Biochemist: The target is a bacterial DUF2442 domain-containing protein, and the site spans short helices, acidic strands and the C-terminal tail.

The target reads: MSSRKSTPRTSSSAGTNTFTAEPRAAGIDFTDDTLILRLADGRRLLVPLDWLPRLKNASASDRSRYELIDGGEEIRWPTLDEDLSVPGLLGLPD

The starting nanobody, numbered sequentially along its chain, reads: QVQLQESGGGLVQAGGSLRLSCAAAGRTRRVKAIGWFRQAPGKEREFVGTMDWSGGRAYYADSVKGRFIISRDNAKNTVYLQMNSLKPEDTAVYYCAASRLSTDIESLYTYWGQGTQVTVSS

Co-folded model of the target and the binder:
């Protein structure tokens, strides 16, 4: 029991931290047709702007005016009245 | 998880009105929009309209613009579809659905109600 000890039990209870922890935004970039979400854990999520009409139809200036809310769990564009949930974009359960 | 419950369907004469309700329960924190879709017999399900959960903005399919109005009651977590000037072609099962995005793209709606039948007789 304790010879197999620390690794399986401890890591299974808490160990999948990068993929089971609440993901957080570190920043946003745009291409002509894509929102690029940079995650704090180093992943990047590409979201088609077609999914997000308010952002698709916005100026570059308005697109760049975003705030990271709740430590990066949400992203808000005050001038566009748009907010995105990072776990929501990843399809994670509420 | 979000649970959605439609109500208010039924039989109505052409030119009449019905109001459908969609009550949302469960974890609605990430719900951004509630949409209405419908499916007539032998046809693909089609978008009817959607409303932002927080902002009150609505979008409608061209076939229902000016006749259908989406509204909400934040105190009850309920969205309504007011259907006026109903036509026989509006006969369908109507579904409400929730999305984590403010969008008209059906595949982005992840939670669905059971559907309610609306039948418009001539």

Structural biologist: Its CDR3 covers target Trp51 and Leu52, while all three CDRs supply salt bridges. These structures and all outcomes are predictions, and experiments might disagree. Each step mutates the incumbent, the best design so far.

Biochemist: What comes of asparagine in place of Asp52 and tryptophan in place of Arg100?

Structural biologist: The pair outperforms the start in silico and is kept. In CDR2, Asn52 trades a salt bridge with target Arg54 for a hydrogen bond to target Asp81's backbone. In CDR3, Trp100 gives up polar links to target Leu92 and Asp94 but lies against Gly88 and Leu89, a plausible seat for a ring. Either mutation could be responsible.

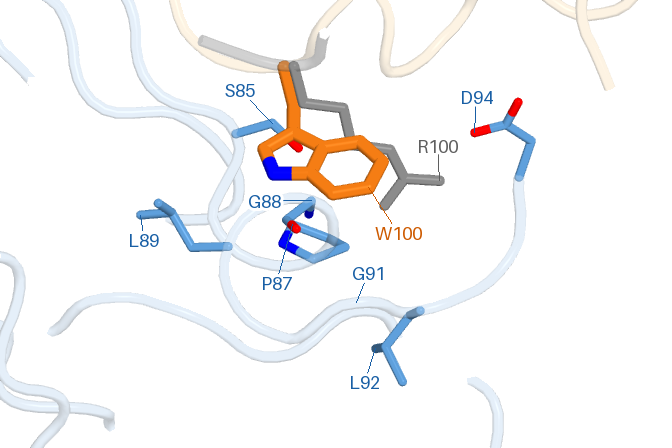
Tryptophan in place of Arg100 near target Gly88 and Leu89, with the old side chain gray, the new orange and target residues blue. These views use one predicted model apiece and draw its polar contacts as dashes; a bond that most other predictions lack is treated as absent in the text.

Biochemist: And threonine in place of Gly56, with tyrosine in place of Leu108?

Structural biologist: Far inferior by the score. CDR2's Gly56 grazes target Asp81 and CDR3's Leu108 meets target Trp51. Larger residues may crowd these spots, but the mutant cannot be placed reliably.

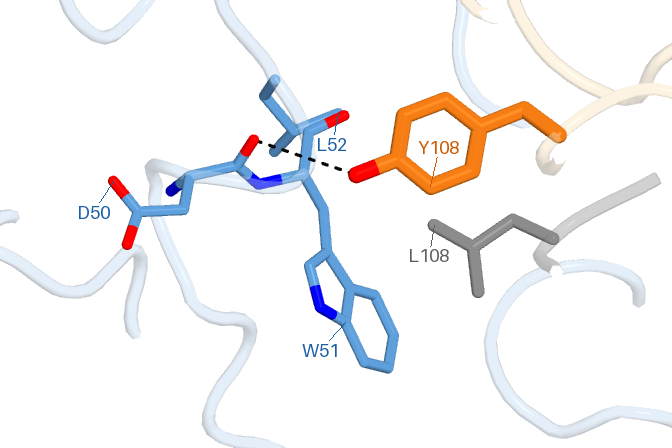
Tyrosine in place of Leu108, near target Trp51.

Biochemist: Glutamine in place of Arg57, leucine in place of Ile105 and valine in place of Leu108?

Structural biologist: That is predicted to be very damaging. Arg57's salt bridge to target Asp81 is removed and two CDR3 contacts with target Trp51 are altered, leaving no trustworthy structure to interpret.

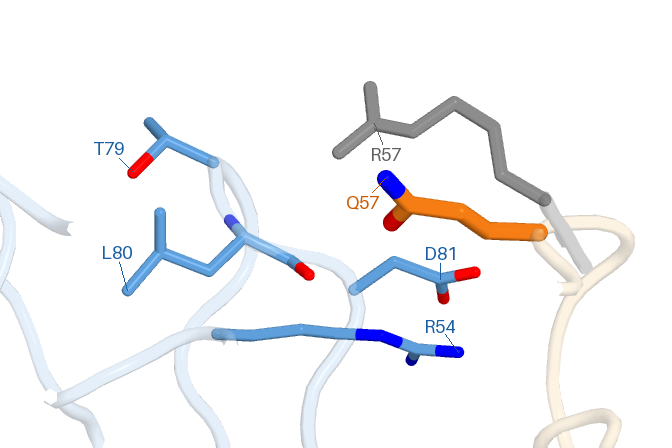
Glutamine in place of Arg57, near target Arg54 and Asp81.

Biochemist: What about lysine in place of Arg30?

Structural biologist: It is predicted to be tolerated, without gain, so the incumbent stays. This CDR1 position loses its salt bridge to target Glu22 but adds a hydrogen bond to target Leu92's backbone, perhaps an even trade.

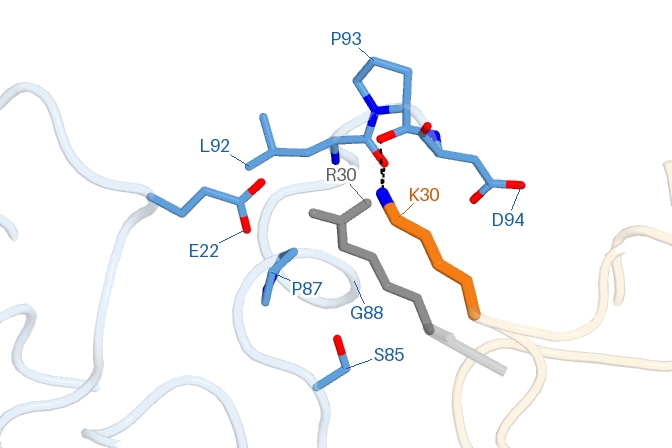
Lysine in place of Arg30, near target Glu22 and Leu92.

Biochemist: Valine in place of Ile105?

Structural biologist: The modelled interaction gets weaker. The shorter side chain touches target Pro53 instead of Trp51, suggesting that reaching the indole matters.

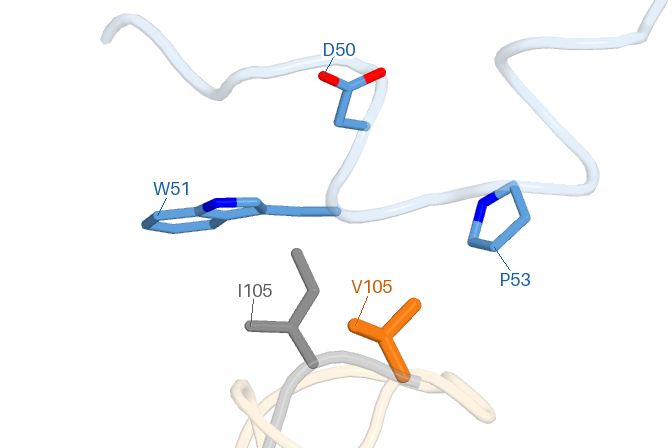
Valine in place of Ile105, near target Trp51 and Pro53.

Biochemist: Glycine in place of both Trp100 and Ile105?

Structural biologist: This underperforms badly in silico, with no dependable binding geometry. Stripping the side chains that cover target Gly88, Leu89 and Trp51 probably costs nonpolar burial and loosens CDR3.

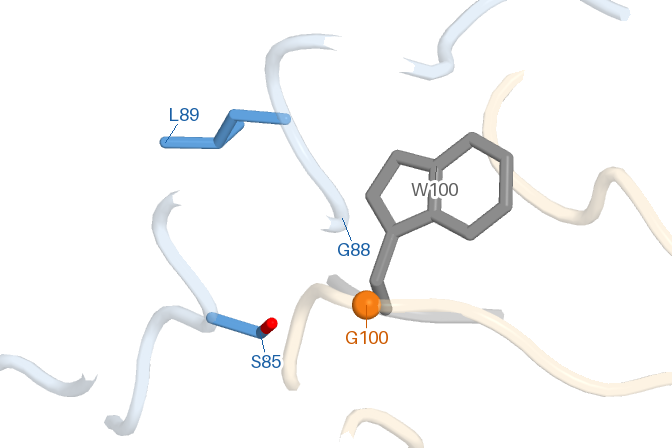
Glycine in place of Trp100, near target Gly88 and Leu89.

Biochemist: How does asparagine in place of Tyr111 fare?

Structural biologist: About level by the score, and it is not kept. This CDR3 tyrosine only brushes target Asp94 and asparagine makes no lasting contact, so the position seems peripheral.

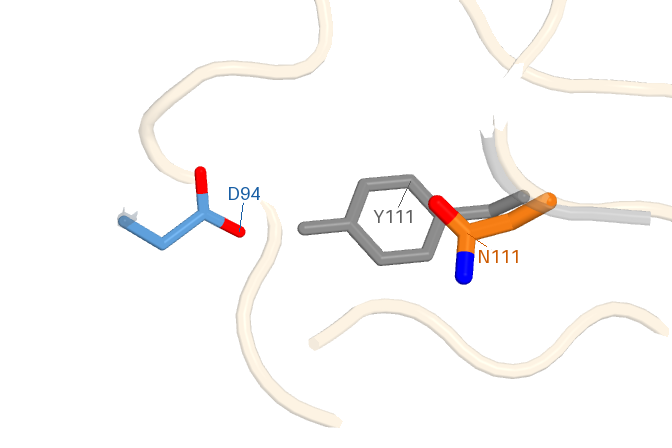
Asparagine in place of Tyr111, near target Asp94.

Biochemist: Isoleucine in place of Leu101, asparagine in place of Ser102 and alanine in place of Leu108?

Structural biologist: The modelled interaction gets stronger, and all three carry forward. Ile101 adds target Leu89 to the contacts with Trp51 and Leu52. Where serine bonds to target Arg54, Asn102 also engages the backbones of Asp81 and Asp83. Ala108 still reaches target Trp51. CDR3 may fit more closely, though no mutation is isolated.

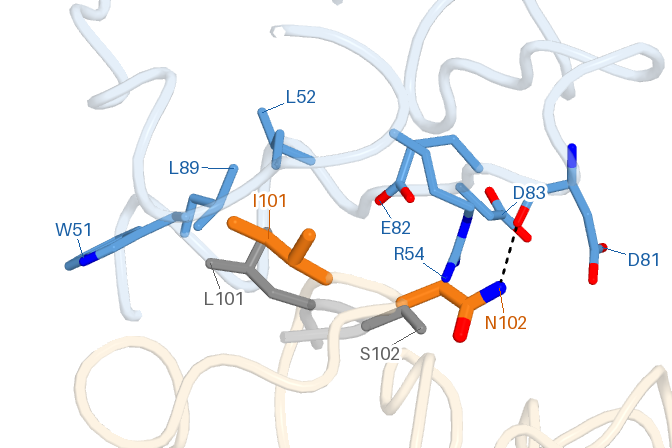
Isoleucine in place of Leu101 and asparagine in place of Ser102, near target Trp51, Asp83 and Leu89.

Biochemist: Tyrosine in place of Arg30, with serine in place of Gly55?

Structural biologist: Superior by the score, making a new incumbent. Tyr30 forgoes a salt bridge with target Asp94 and rests against Pro87, Gly88 and Asp94. In CDR2, Ser55 hydrogen-bonds to target Asp81, where glycine has no stable contact. Both ring and hydroxyl may help.

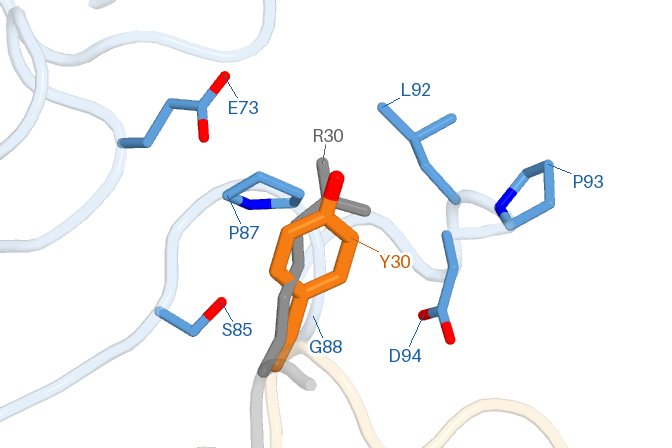
Tyrosine in place of Arg30, near target Pro87, Gly88 and Asp94.

Biochemist: Serine in place of Asn52 and glutamate in place of Ser107?

Structural biologist: This step is predicted to be advantageous and is adopted. The contacts don't explain why: position 52 loses hydrogen bonds to target Asp81 and Asp83, and CDR3's position 107 its bond to target Trp51, although binder Ser54 gains one to target Asp83.

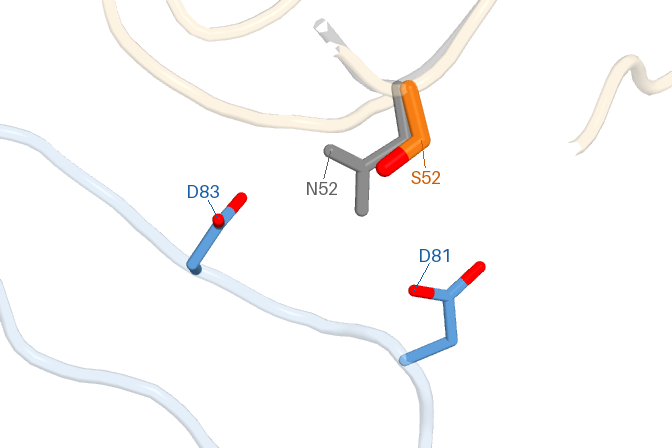
Serine in place of Asn52, near target Asp81 and Asp83.

Biochemist: Lysine in place of Ile101, plus serine in place of Thr103?

Structural biologist: It underperforms severely in silico, and no credible complex emerges. Ile101 sits among target Trp51, Leu52, Leu84 and Leu89, probably a costly place for a charge. Thr103's hydrogen bond to target Trp51's backbone may also suffer.

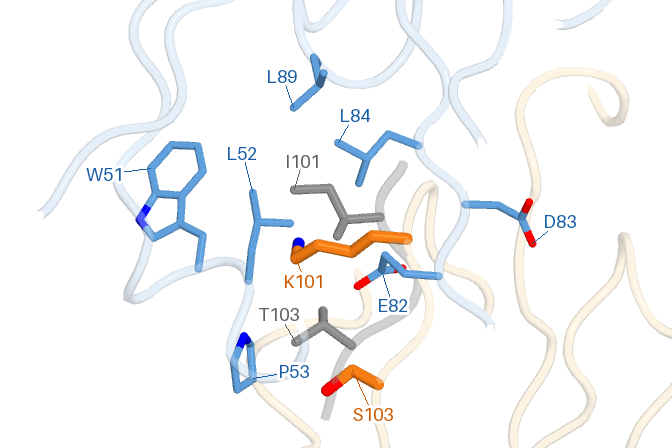
Lysine in place of Ile101 and serine in place of Thr103, near target Trp51 and Leu84.

Biochemist: Phenylalanine in place of Ser52 and threonine in place of Ser55?

Structural biologist: Inferior by the score. Phe52 presses against target Arg54 and Asp81, but Thr55 loses serine's hydrogen bond to Asp81. Covering that carboxylate while removing a partner may be unfavorable.

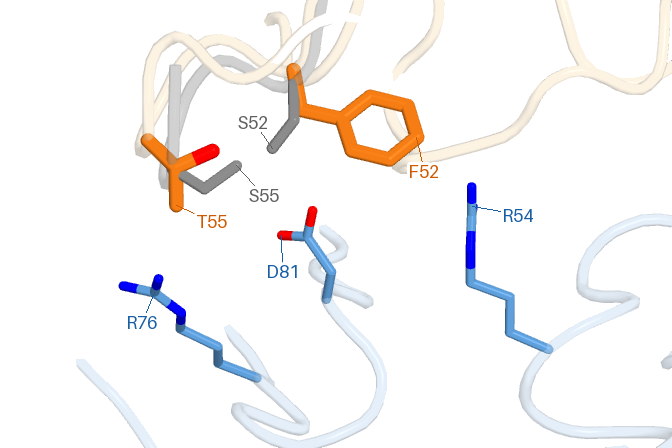
Phenylalanine in place of Ser52 and threonine in place of Ser55, near target Arg54 and Asp81.

Biochemist: Methionine in place of Lys32, with leucine in place of Trp100?

Structural biologist: The modelled interaction gets much weaker. Both keep their neighbors, but CDR1's Met32 cannot form the salt bridge to target Glu74, and Leu100 lacks the hydrogen bond to target Gly88's backbone. Packing alone seems insufficient.

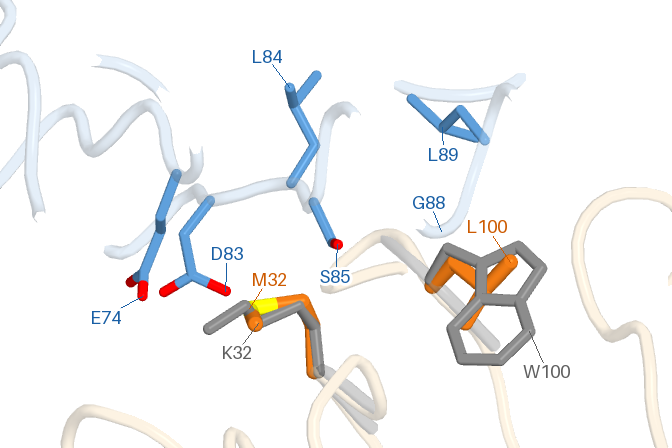
Methionine in place of Lys32 and leucine in place of Trp100, near target Glu74 and Gly88.

Biochemist: Tyrosine in place of Trp100, leucine in place of Ile101 and valine in place of Thr110?

Structural biologist: Essentially unchanged in silico, so the incumbent remains. Tyr100 and Leu101 preserve the nonpolar contacts, and position 110 stays off the target. The bond to target Gly88 disappears here too, so it may be dispensable.

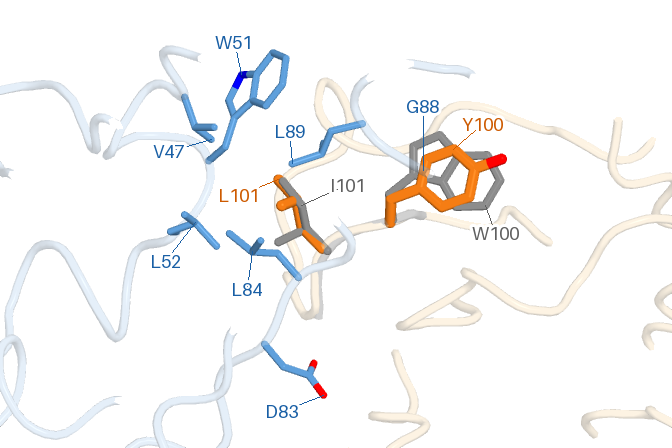
Tyrosine in place of Trp100 and leucine in place of Ile101, near target Trp51 and Leu89.

Biochemist: Leucine in place of Ile105, by itself?

Structural biologist: That is predicted to be highly damaging. Isoleucine now touches both target Trp51 and Pro53, whereas leucine reaches only Trp51. Since they are isomers, branching apparently matters.

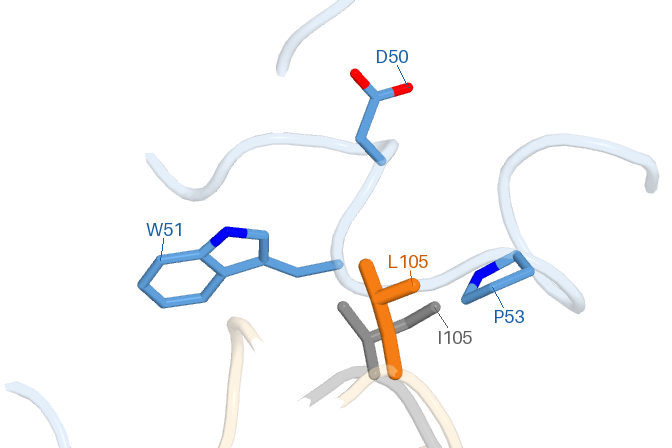
Leucine in place of Ile105, near target Trp51 and Pro53.

Biochemist: Tyrosine in place of Asn102?

Structural biologist: Greatly inferior by the score. Tyrosine leans on target Arg54 but loses the bonds to the backbones of Asp81 and Asp83, perhaps because its bulk pushes CDR3 off that strand.

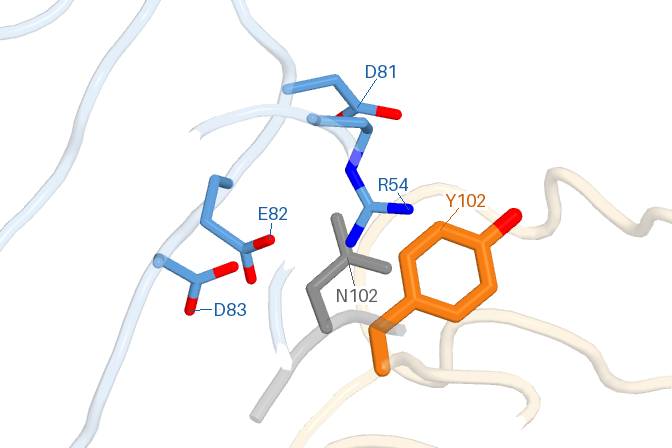
Tyrosine in place of Asn102, near target Arg54, Asp81 and Asp83.

Biochemist: Isoleucine in place of Ser52?

Structural biologist: It underperforms by a wide margin in silico. Both residues merely skim target Asp81, and isoleucine also Arg54, so contacts explain little. A branched hydrophobe may suit these charged surroundings poorly.

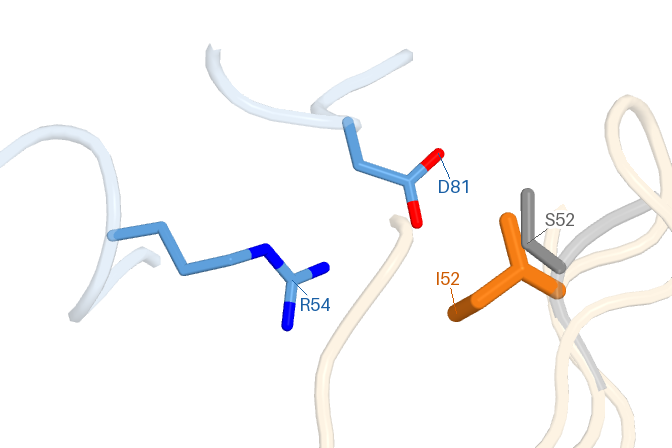
Isoleucine in place of Ser52, near target Arg54 and Asp81.

Biochemist: Histidine in place of Trp100?

Structural biologist: It outperforms the incumbent in silico and replaces it. Histidine keeps the main-chain pairing with target Ser85, the hydrogen bond to Gly88 and the contact with Leu89. Those unchanged contacts don't explain the gain, though a smaller ring may fit more easily.

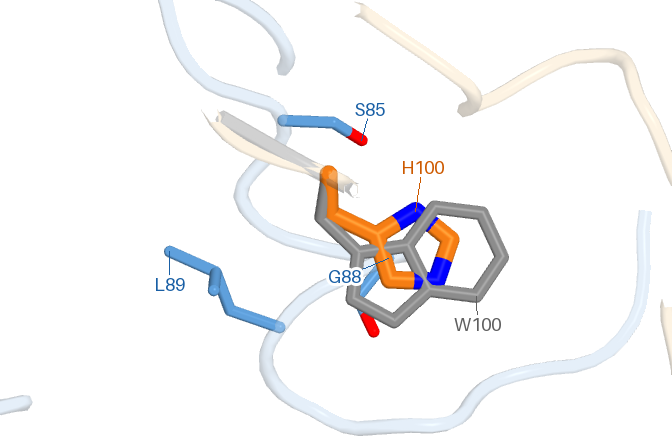
Histidine in place of Trp100, near target Ser85, Gly88 and Leu89.

Biochemist: Which design is best overall?

Structural biologist: That one, far superior to the start by the score, with a confidently predicted interface. It carries Tyr30, Ser52, Ser55, His100, Ile101, Asn102, Glu107 and Ala108.

Its sequence is: QVQLQESGGGLVQAGGSLRLSCAAAGRTRYVKAIGWFRQAPGKEREFVGTMSWSSGRAYYADSVKGRFIISRDNAKNTVYLQMNSLKPEDTAVYYCAASHINTDIEEAYTYWGQGTQVTVSS

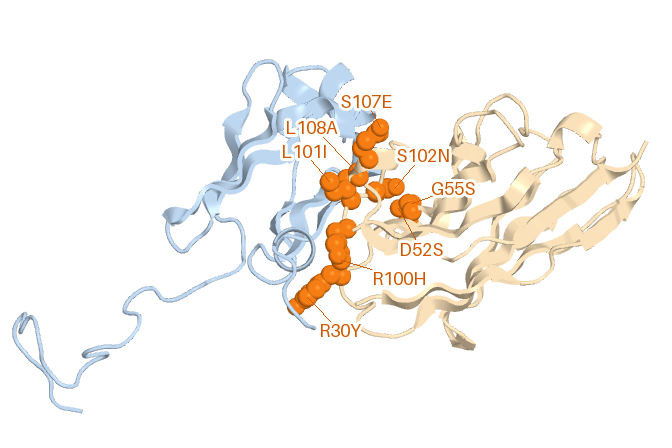
The final complex, with the target pale blue, the binder pale orange and side chains differing from the start as orange spheres.

Biochemist: So what does this target want from a binder?

Structural biologist: The predictions favor a CDR3 fitted to the nonpolar patch around target Trp51 and Leu89: isoleucine or leucine at 101, isoleucine specifically at 105, and a ring at 100, preferably histidine. Binder Asn102 ties that loop to the target's strand backbone. Alongside, on evidence from combined mutations, they favor binder Tyr30 against target Pro87, Lys32 opposite target Glu74, and serines at 52 and 55 near target Asp81. They argue against large hydrophobes at binder position 52, tyrosine at 102 and reshaping 105, and, less directly, against charge at 101 or glycines at 100 and 105.